Student: The target is a transcriptional regulator from Ignatzschineria, possibly just one domain of it: MEKEYLLKAIDVAGGQSQLASALSIKQGHVAMWVHRDKKAPPAEYVLKIEELTGISRHKLRPDVFGEEERGLNDRHD

The starting nanobody, numbered sequentially along its chain, is: QVQLVESGGGLVQAGGSLRLSCTASGYTSGIGRMAWYRQAPGKERELVAAILINGTANYADSVKGRFTISRDNTKNTVSLQMDSLKPEDTAVYYCNARRYDYDSDKVLSFWGQGTQVTVSS

Backbone model:
């Protein structure tokens, strides 16, 4: 049902160890996130994962950040 | 989708330096990881260095302290500064980019044609 965007972020970063290192956490923490039913990262890491991989906060945790809306996310432009 | 064009390879004496460059064009929005791999004759392709969007980089142990990877997200360019070159660094060096593609729901991987680096003793 939900696309597993955490798995895509891990793939983009080059693996669980690589993502964990970039987040300054242990690989086992990332492995635990993958074993969750929804395979979603904790909310506090979502912005950093987006910064590292380009996968949107709105895809990683729509329950926290909502669905992506035009305009609000384009303020830099 | 994404085209990668490499430059900067060549012949250099041991102890010398080279700078490789690779520019991405096409659908470059959302390129998350850029990397350099190398392949010597009779060996498997190996990761040399990789860099994420925010500049976080990692290196193979064999090149740490000698090679520096950098990227310019405005130009979609990744560079590899190679110092203190050794004959063991002789290989074809390949530029690689990864991006998540929302339409296909896949992480796509793109490769350049490779550039030869030859380090003479």
């Amino acid at each position: 049902m939900e696309k597993e965007y955490l798995l895509k972020a891990i793939d983009v970063a080059g693996g669980q160890s690589q993502l964990a290192s970039a987040l300054s956490i242990k690989q086992g923490h990332v492995a635990m996130w993958v074993h969750r039913d929804k395979k979603a990262p904790p909310a506090e890491y979502v912005l950093k994962i987006e910064e590292l991989t380009g996968i949107s906060r709105h895809k990683l945790r729509p329950d926290v950040f909502g669905e992506e809306e035009r305009g609000l996310n384009d303020r830099h432009d | 989708q994404v085209q990668l064009v490499e430059s900067g390879g060549g012949l250099v004496q041991a102890g010398g330096s080279l700078r490789l460059s690779c520019t991405a064009s096409g659908y470059t929005s959302g390129i998350g990881r850029m990397a350099w791999y190398r392949q010597a004759p009779g060996k498997e392709r190996e990761l040399v260095a990789a860099i994420l969007i925010n500049g976080t980089a990692n290196y193979a142990d064999s090149v740490k302290g000698r090679f520096t990877i950098s990227r310019d997200n405005t130009k979609n360019t990744v560079s590899l500064q190679m110092d203190s070159l050794k004959p063991e660094d002789t290989a074809v060096y390949y530029c690689n980019a990864r991006r998540y593609d929302y339409d296909s729901d896949k992480v796509l991987s793109f490769w350049g044609q490779g550039t030869q680096v030859t380090v003479s003793s």

Tutor: Every structure and effect here comes from comparing computed models, and none is measured.

Student: Is methionine in place of the binder's Thr56 predicted to be good or bad for binding?

Tutor: Bad. In CDR2, threonine rests against the target's Ala22, and the longer methionine finds no additional partner. Elsewhere, the binder's Arg33 reaches the target's Gly14 while its Tyr102 leaves the target's Tyr5. The starting design remains the current lead.

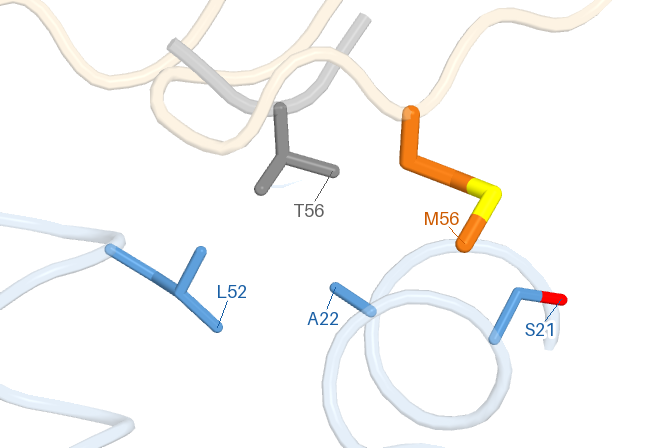
Methionine in place of Thr56, with the old side chain gray, the new one orange, and target Ser21, Ala22 and Leu52 blue. Throughout, dashed lines are the polar contacts of just the one model drawn; the discussion ignores those that don't recur across predictions.

Student: I'd welcome your opinion on whether glutamate in place of Thr56 pushes predicted affinity up or down.

Tutor: Down. Glutamate also touches the target's Ala22, so the contacts don't explain the drop. Since methionine fails too, this spot may prefer a compact side chain. Threonine stays.

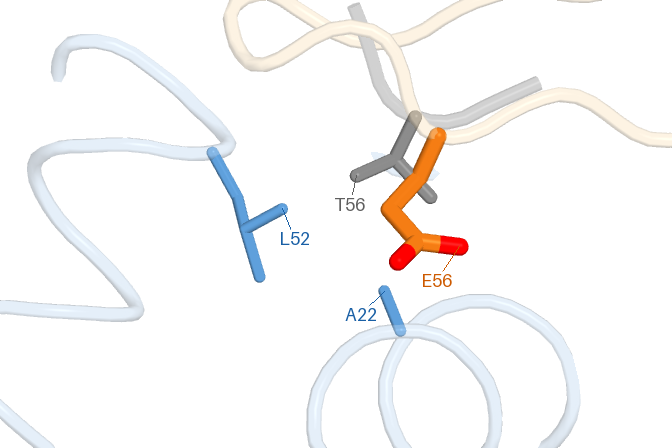
Glutamate in place of Thr56, near target Ala22 and Leu52.

Student: Does alanine in place of the binder's Val107 hurt modelled binding?

Tutor: Yes, badly. This CDR3 valine sits against Lys8, Asp11 and Val12 on a target helix, and alanine no longer reaches Lys8. Contacts also shift further away, with CDR2 losing a backbone hydrogen bond to the target's Leu52. Valine's branched bulk probably helps seat the binder, and it stays.

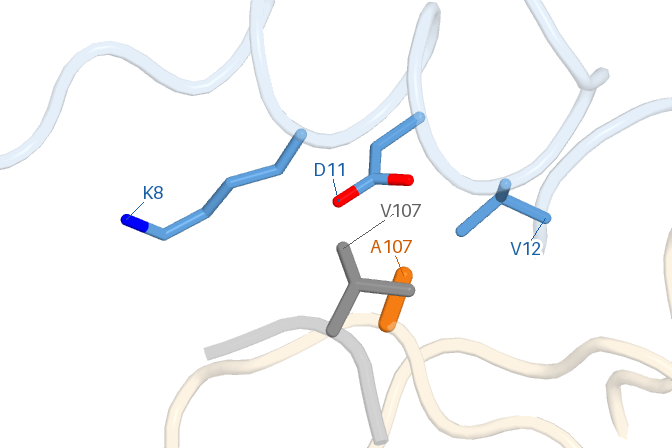
Alanine in place of Val107, near target Lys8, Asp11 and Val12.

Student: If glutamine in place of Ile53 were the only difference from the current lead, would predicted binding remain the same?

Tutor: No, it would decrease. Isoleucine, in CDR2, lies against the target's Leu52 and Thr53. Glutamine keeps the backbone hydrogen bond to that leucine and adds one to the target's Gly54 backbone, but gives up the packing. Nonpolar contact seems worth more here, so isoleucine remains.

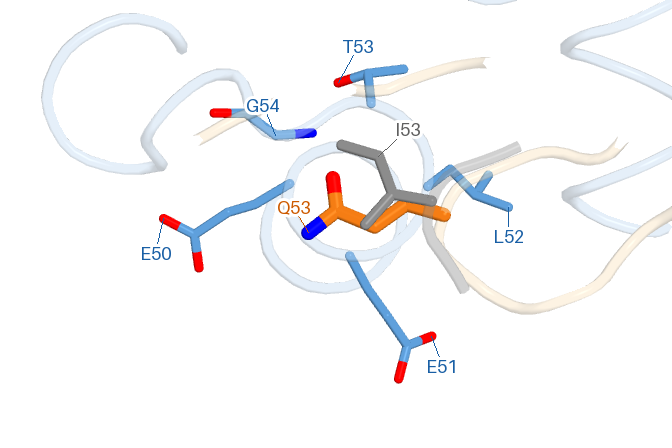
Glutamine in place of Ile53, near target Leu52, Thr53 and Gly54.

Student: Is binding lost in the model with lysine in place of the binder's Arg98?

Tutor: No, it's gained, and this variant becomes the current lead. At this CDR3 position, either residue forms a salt bridge with the target's Asp11 and a hydrogen bond to its backbone. The binder's Arg33 picks up the target's Ala13 and Gly14, and its Thr56 picks up Ser21, while CDR2 loosens around the target's Leu52 and Thr53. Lysine may allow a better overall fit, though these mixed changes don't settle why.

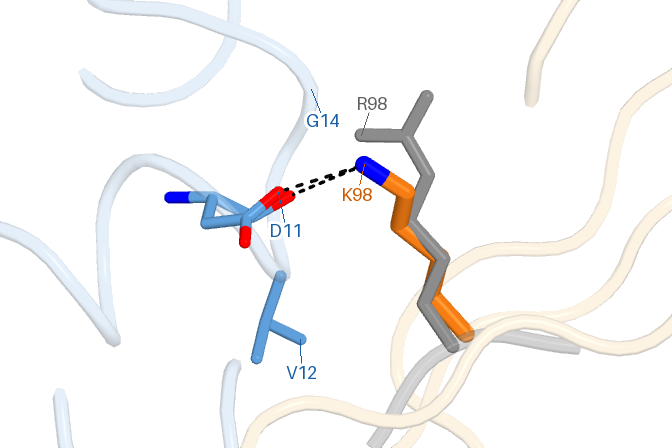
Lysine in place of Arg98, near target Asp11, Val12 and Gly14.

Student: Take tyrosine in place of Ile53, glutamate in place of Asp103 and proline in place of Val107 together. Good or bad for predicted binding?

Tutor: Very bad, and none is kept. In the current lead, Ile53 touches the target's Leu52, Asp103 in CDR3 makes a backbone hydrogen bond to the target's Arg75, and Val107 covers its helical patch. The variant has no reliable docked arrangement, so its contacts are unknown. Proline could distort CDR3, or tyrosine could crowd CDR2, but the blame can't be assigned.

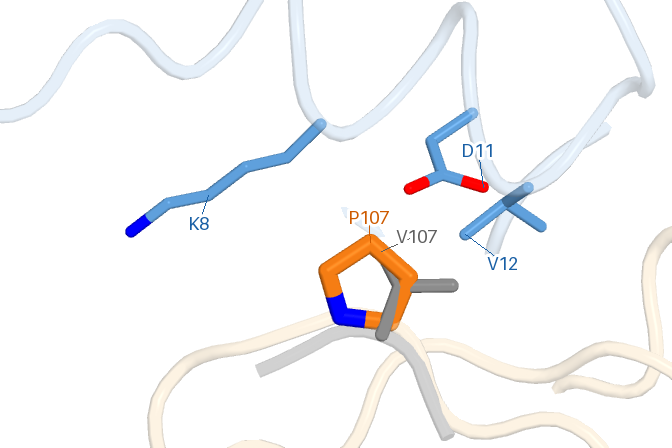
Proline in place of Val107, near target Lys8, Asp11 and Val12.

Student: Which way does computed affinity move with asparagine in place of Gly32, aspartate in place of Leu52 and leucine in place of Tyr102, all in the binder?

Tutor: Down, so the current lead stands. In CDR1, asparagine reaches the target's Val12 and Thr53, hydrogen-bonding to the latter's backbone. In CDR2, aspartate trades the target's Ala13 for its Leu52, putting a charge against a greasy side chain. In CDR3, leucine loses tyrosine's hydrogen bonds to the target's Gly54, Ser56 and Arg75, and only grazes Gly54 and Lys59. Either of those last two edits could outweigh the new contacts.

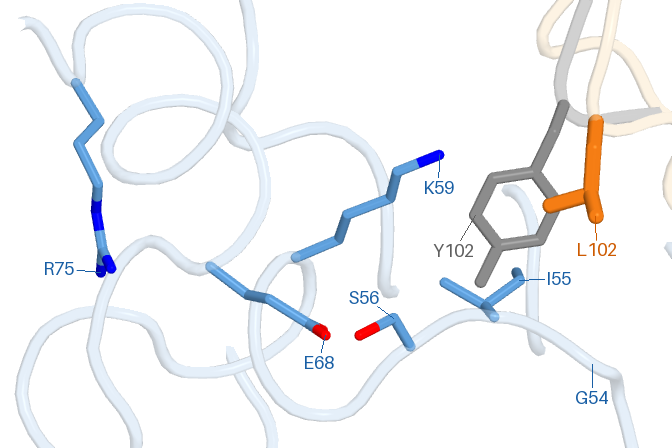
Leucine in place of Tyr102, near target Gly54, Ser56, Lys59 and Arg75.

Student: Do alanine in place of Tyr27, threonine in place of Asn58 and tryptophan in place of Asp105 hurt the binder's predicted binding?

Tutor: Yes, severely, and all are dropped. Beforehand, Tyr27 in CDR1 touches the target's Asp77, Asn58 in CDR2 touches its Gln18, and Asp105 in CDR3 bonds with its Tyr5 and Lys8. Afterwards, the model can't place the binder with confidence. Tryptophan cannot supply aspartate's salt bridge to Lys8, but that is only one possible cause.

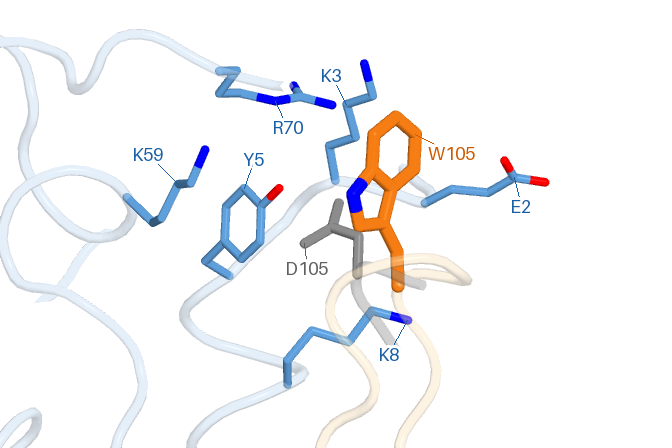
Tryptophan in place of Asp105, near target Lys3, Tyr5 and Lys8.

Student: With alanine in place of the binder's Gly32 as the sole change, would you expect binding to remain the same?

Tutor: No, it should increase, making this the current lead. Glycine only brushes the target's Val12 and Leu52, whereas alanine settles against Val12 and Thr53. Its methyl group plausibly fills a small gap and may steady CDR1, although CDR3 gives up some contact with the target's Tyr5 and Ser56.

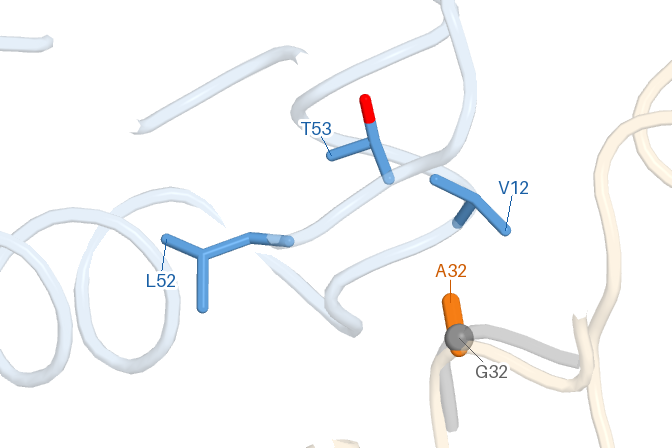
Alanine in place of Gly32, near target Val12, Leu52 and Thr53.

Student: Is predicted binding lost with tyrosine in place of the binder's Asp103?

Tutor: No, it's preserved. Neither residue holds a lasting contact with the target here, which probably explains the tolerance. The binder's Asp105 gains a salt bridge to the target's Lys3 without evident benefit, and Asp103 stays.

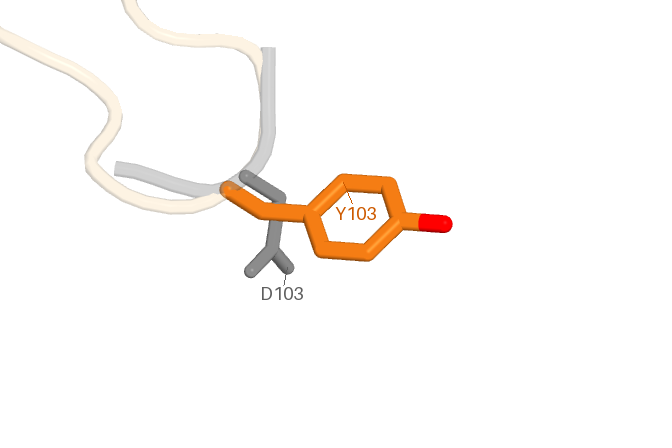
Tyrosine in place of Asp103, with no target residue close enough to draw.

Student: Are lysine in place of Ile31, tyrosine in place of Leu52 and arginine in place of Asn58 good or bad for the binder's modelled affinity?

Tutor: Good, and all enter the current lead. In CDR1, lysine reaches the target's Asp77, where isoleucine had no regular partner. Leucine merely touched the target's Ala13 and Gln18. Tyrosine hydrogen-bonds to their backbones and lies against the target's Ala13, Ala22 and Leu52. Arginine leaves asparagine's contact with Gln18 to hydrogen-bond with the target's Ser24 and the backbone of Ser21 and Ala22. The binder's Ile53 also regains its backbone bond. Longer side chains with hydrogen-bond donors seem to suit this surface, but this variant can't divide the credit.

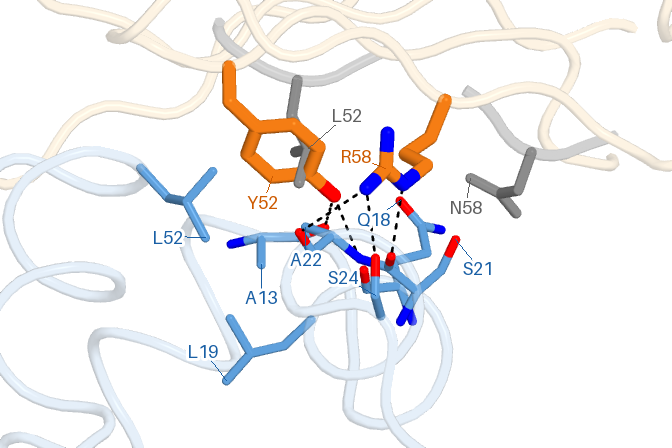
Tyrosine in place of Leu52 and arginine in place of Asn58, near target Ala13, Gln18, Ser21, Ala22 and Ser24.

Student: In your view, does putting leucine back in place of the binder's Tyr52 push predicted affinity up or down?

Tutor: Down. Leucine still touches the target's Ala13 and Leu52, but loses Ala22 and the hydrogen bonds to the backbone of Ala13 and Gln18. The binder's Arg58 also lets go of the target's Ser24. This isolates a contribution from tyrosine, probably through both ring and hydroxyl, and it stays.

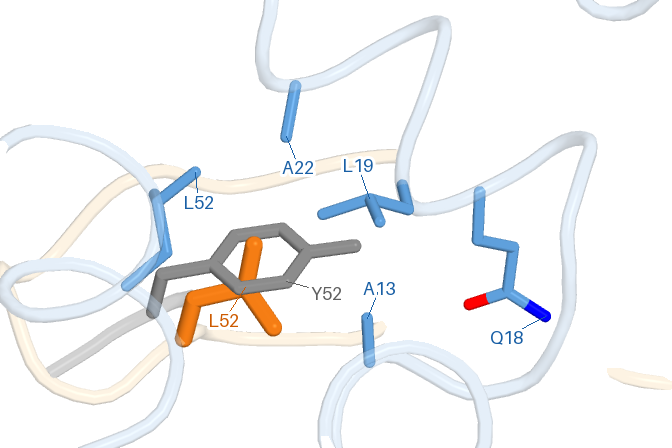
Leucine in place of Tyr52, near target Ala13, Gln18, Ala22 and Leu52.

Student: Does threonine in place of the binder's Val107 hurt computed binding?

Tutor: Yes, it does. Threonine has nearly valine's shape, yet like alanine it keeps the target's Asp11 and Val12 and loses Lys8. A methyl probably suits lysine's hydrocarbon stem better than a hydroxyl does. Valine is retained.

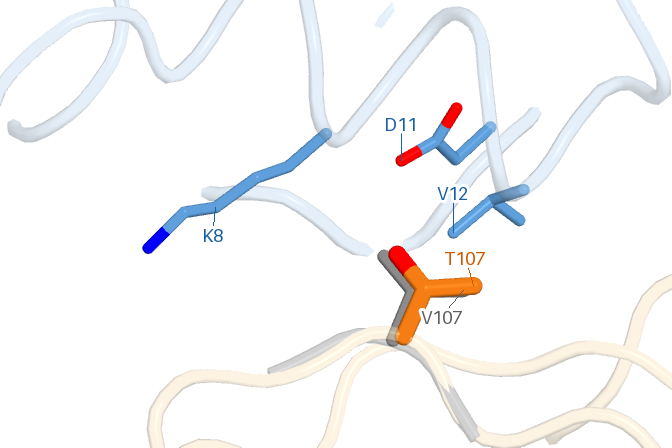
Threonine in place of Val107, near target Lys8, Asp11 and Val12.

Student: If aspartate in place of Ile53 were the binder's only edit, would modelled binding remain the same?

Tutor: No, it would decrease. Isoleucine's packing on the target's Leu52 and Thr53 disappears, along with its backbone bond, and aspartate holds nothing steadily. The neighboring binder residues Tyr52 and Asn54 lose hydrogen bonds too. A charge here seems to unsettle CDR2, so isoleucine stays.

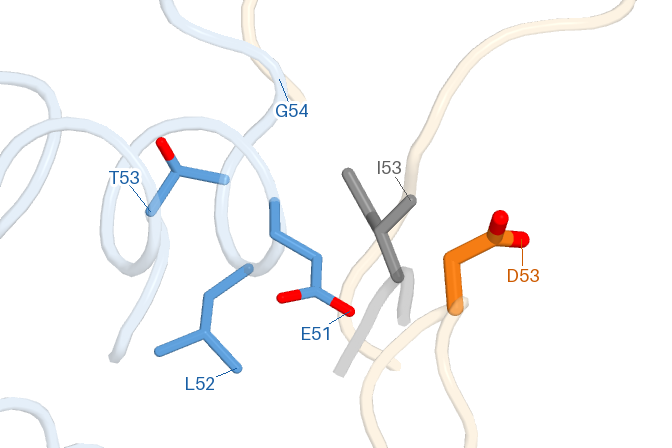
Aspartate in place of Ile53, near target Glu51, Leu52 and Thr53.

Student: Is binding predicted to be lost with glutamate in place of the binder's Asp105?

Tutor: No, it's preserved. Aspartate forms salt bridges with the target's Lys3 and Lys8 and engages its Tyr5. Glutamate keeps only the Lys3 bridge and a backbone hydrogen bond to Lys8. A negative charge near these lysines may matter more than exact geometry. The current lead is unchanged.

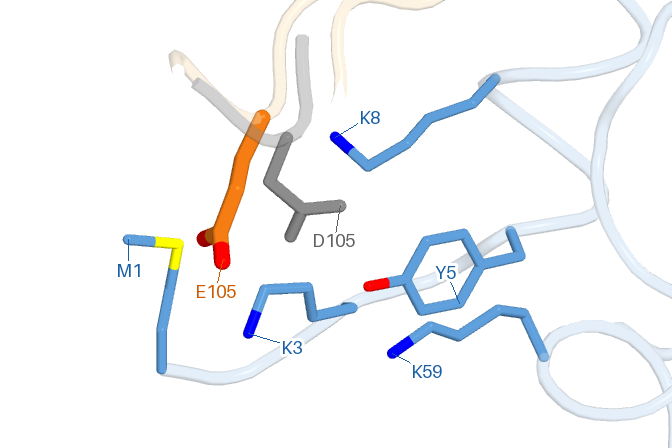
Glutamate in place of Asp105, near target Lys3, Tyr5 and Lys8.

Student: Good or bad for predicted binding: phenylalanine in place of the binder's Tyr102?

Tutor: Neither, so tyrosine stays. Phenylalanine loses the hydrogen bonds to the target's Gly54 and Ser56 backbone, but still lies against Lys59 and touches Arg70 instead of Asp74. The ring appears to matter more than the hydroxyl.

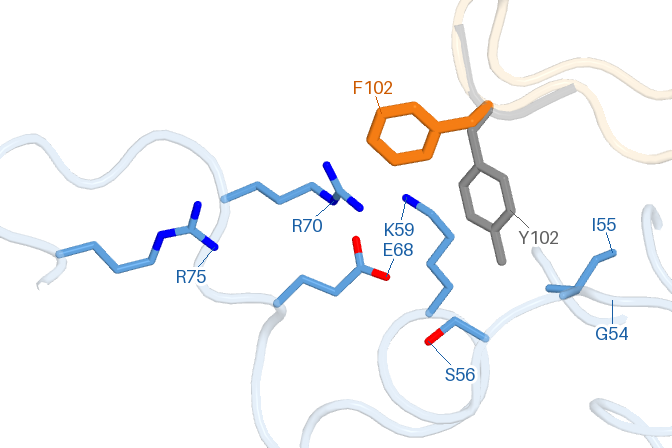
Phenylalanine in place of Tyr102, near target Gly54, Ser56, Lys59 and Arg70.

Student: What about serine in place of Arg33, aspartate in place of Arg99 and glutamine in place of Asp105? Is the binder's expected affinity up or down?

Tutor: Far down, and none is carried forward. In CDR1, serine exchanges arginine's hydrogen bonds to the target's Ala13 and Gln18 for a backbone bond and packing at Val12. Position 99, in CDR3, hardly meets the target either way. Glutamine merely touches the target's Lys3, losing the salt bridges and the hold on Tyr5. That fits a need for negative charge there, but the other edits could contribute.

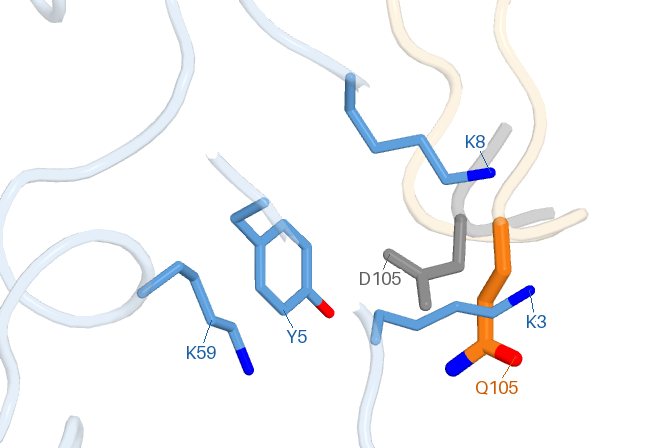
Glutamine in place of Asp105, near target Lys3, Tyr5 and Lys8.

Student: Does valine in place of the binder's Ile53 hurt predicted binding?

Tutor: No, it's essentially unchanged. Valine keeps the backbone bond to the target's Leu52 and the packing against Leu52 and Thr53. Unlike glutamine or aspartate, it offers the same branched, nonpolar character, which seems sufficient. The current lead keeps isoleucine.

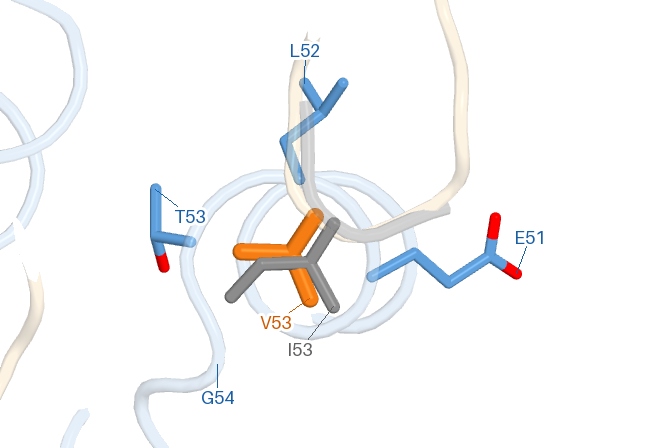
Valine in place of Ile53, near target Leu52 and Thr53.

Student: Which design comes out best overall?

Tutor: The one carrying Lys31, Ala32, Tyr52, Arg58 and Lys98. Its interface is confidently modelled, and it is predicted to bind far better than the start: QVQLVESGGGLVQAGGSLRLSCTASGYTSGKARMAWYRQAPGKERELVAAIYINGTARYADSVKGRFTISRDNTKNTVSLQMDSLKPEDTAVYYCNAKRYDYDSDKVLSFWGQGTQVTVSS

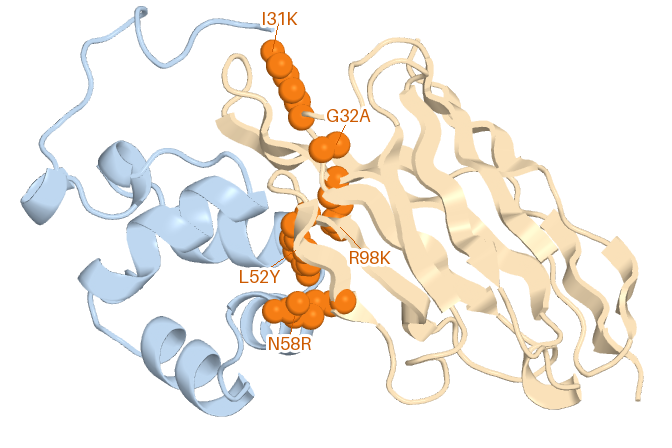
The final complex, with the target pale blue, the binder pale orange and side chains that differ from the start as orange spheres.

Student: What does this target want from a binder?

Tutor: In CDR3, the predictions favor valine at 107 against the target's Lys8, Asp11 and Val12, lysine at 98 paired with its Asp11, an acid at 105 near its Lys3 and Lys8, and an aromatic ring at 102 against its Lys59. The binder's Tyr100 also packs into the interface, though its importance is untested.

In CDR2, they favor tyrosine at 52, reaching the backbone of the target's Ala13 and Gln18, and isoleucine or valine at 53 against the target's Leu52 and Thr53. In CDR1, they prefer alanine to glycine at 32. The binder's Lys31 and Arg58 have support only as part of a group.

They argue against a smaller or polar residue at 107, polar or charged ones at 53, and long ones at 56. Removing the charge at 105 or the arginine at 33 looks risky too, though neither is tested alone.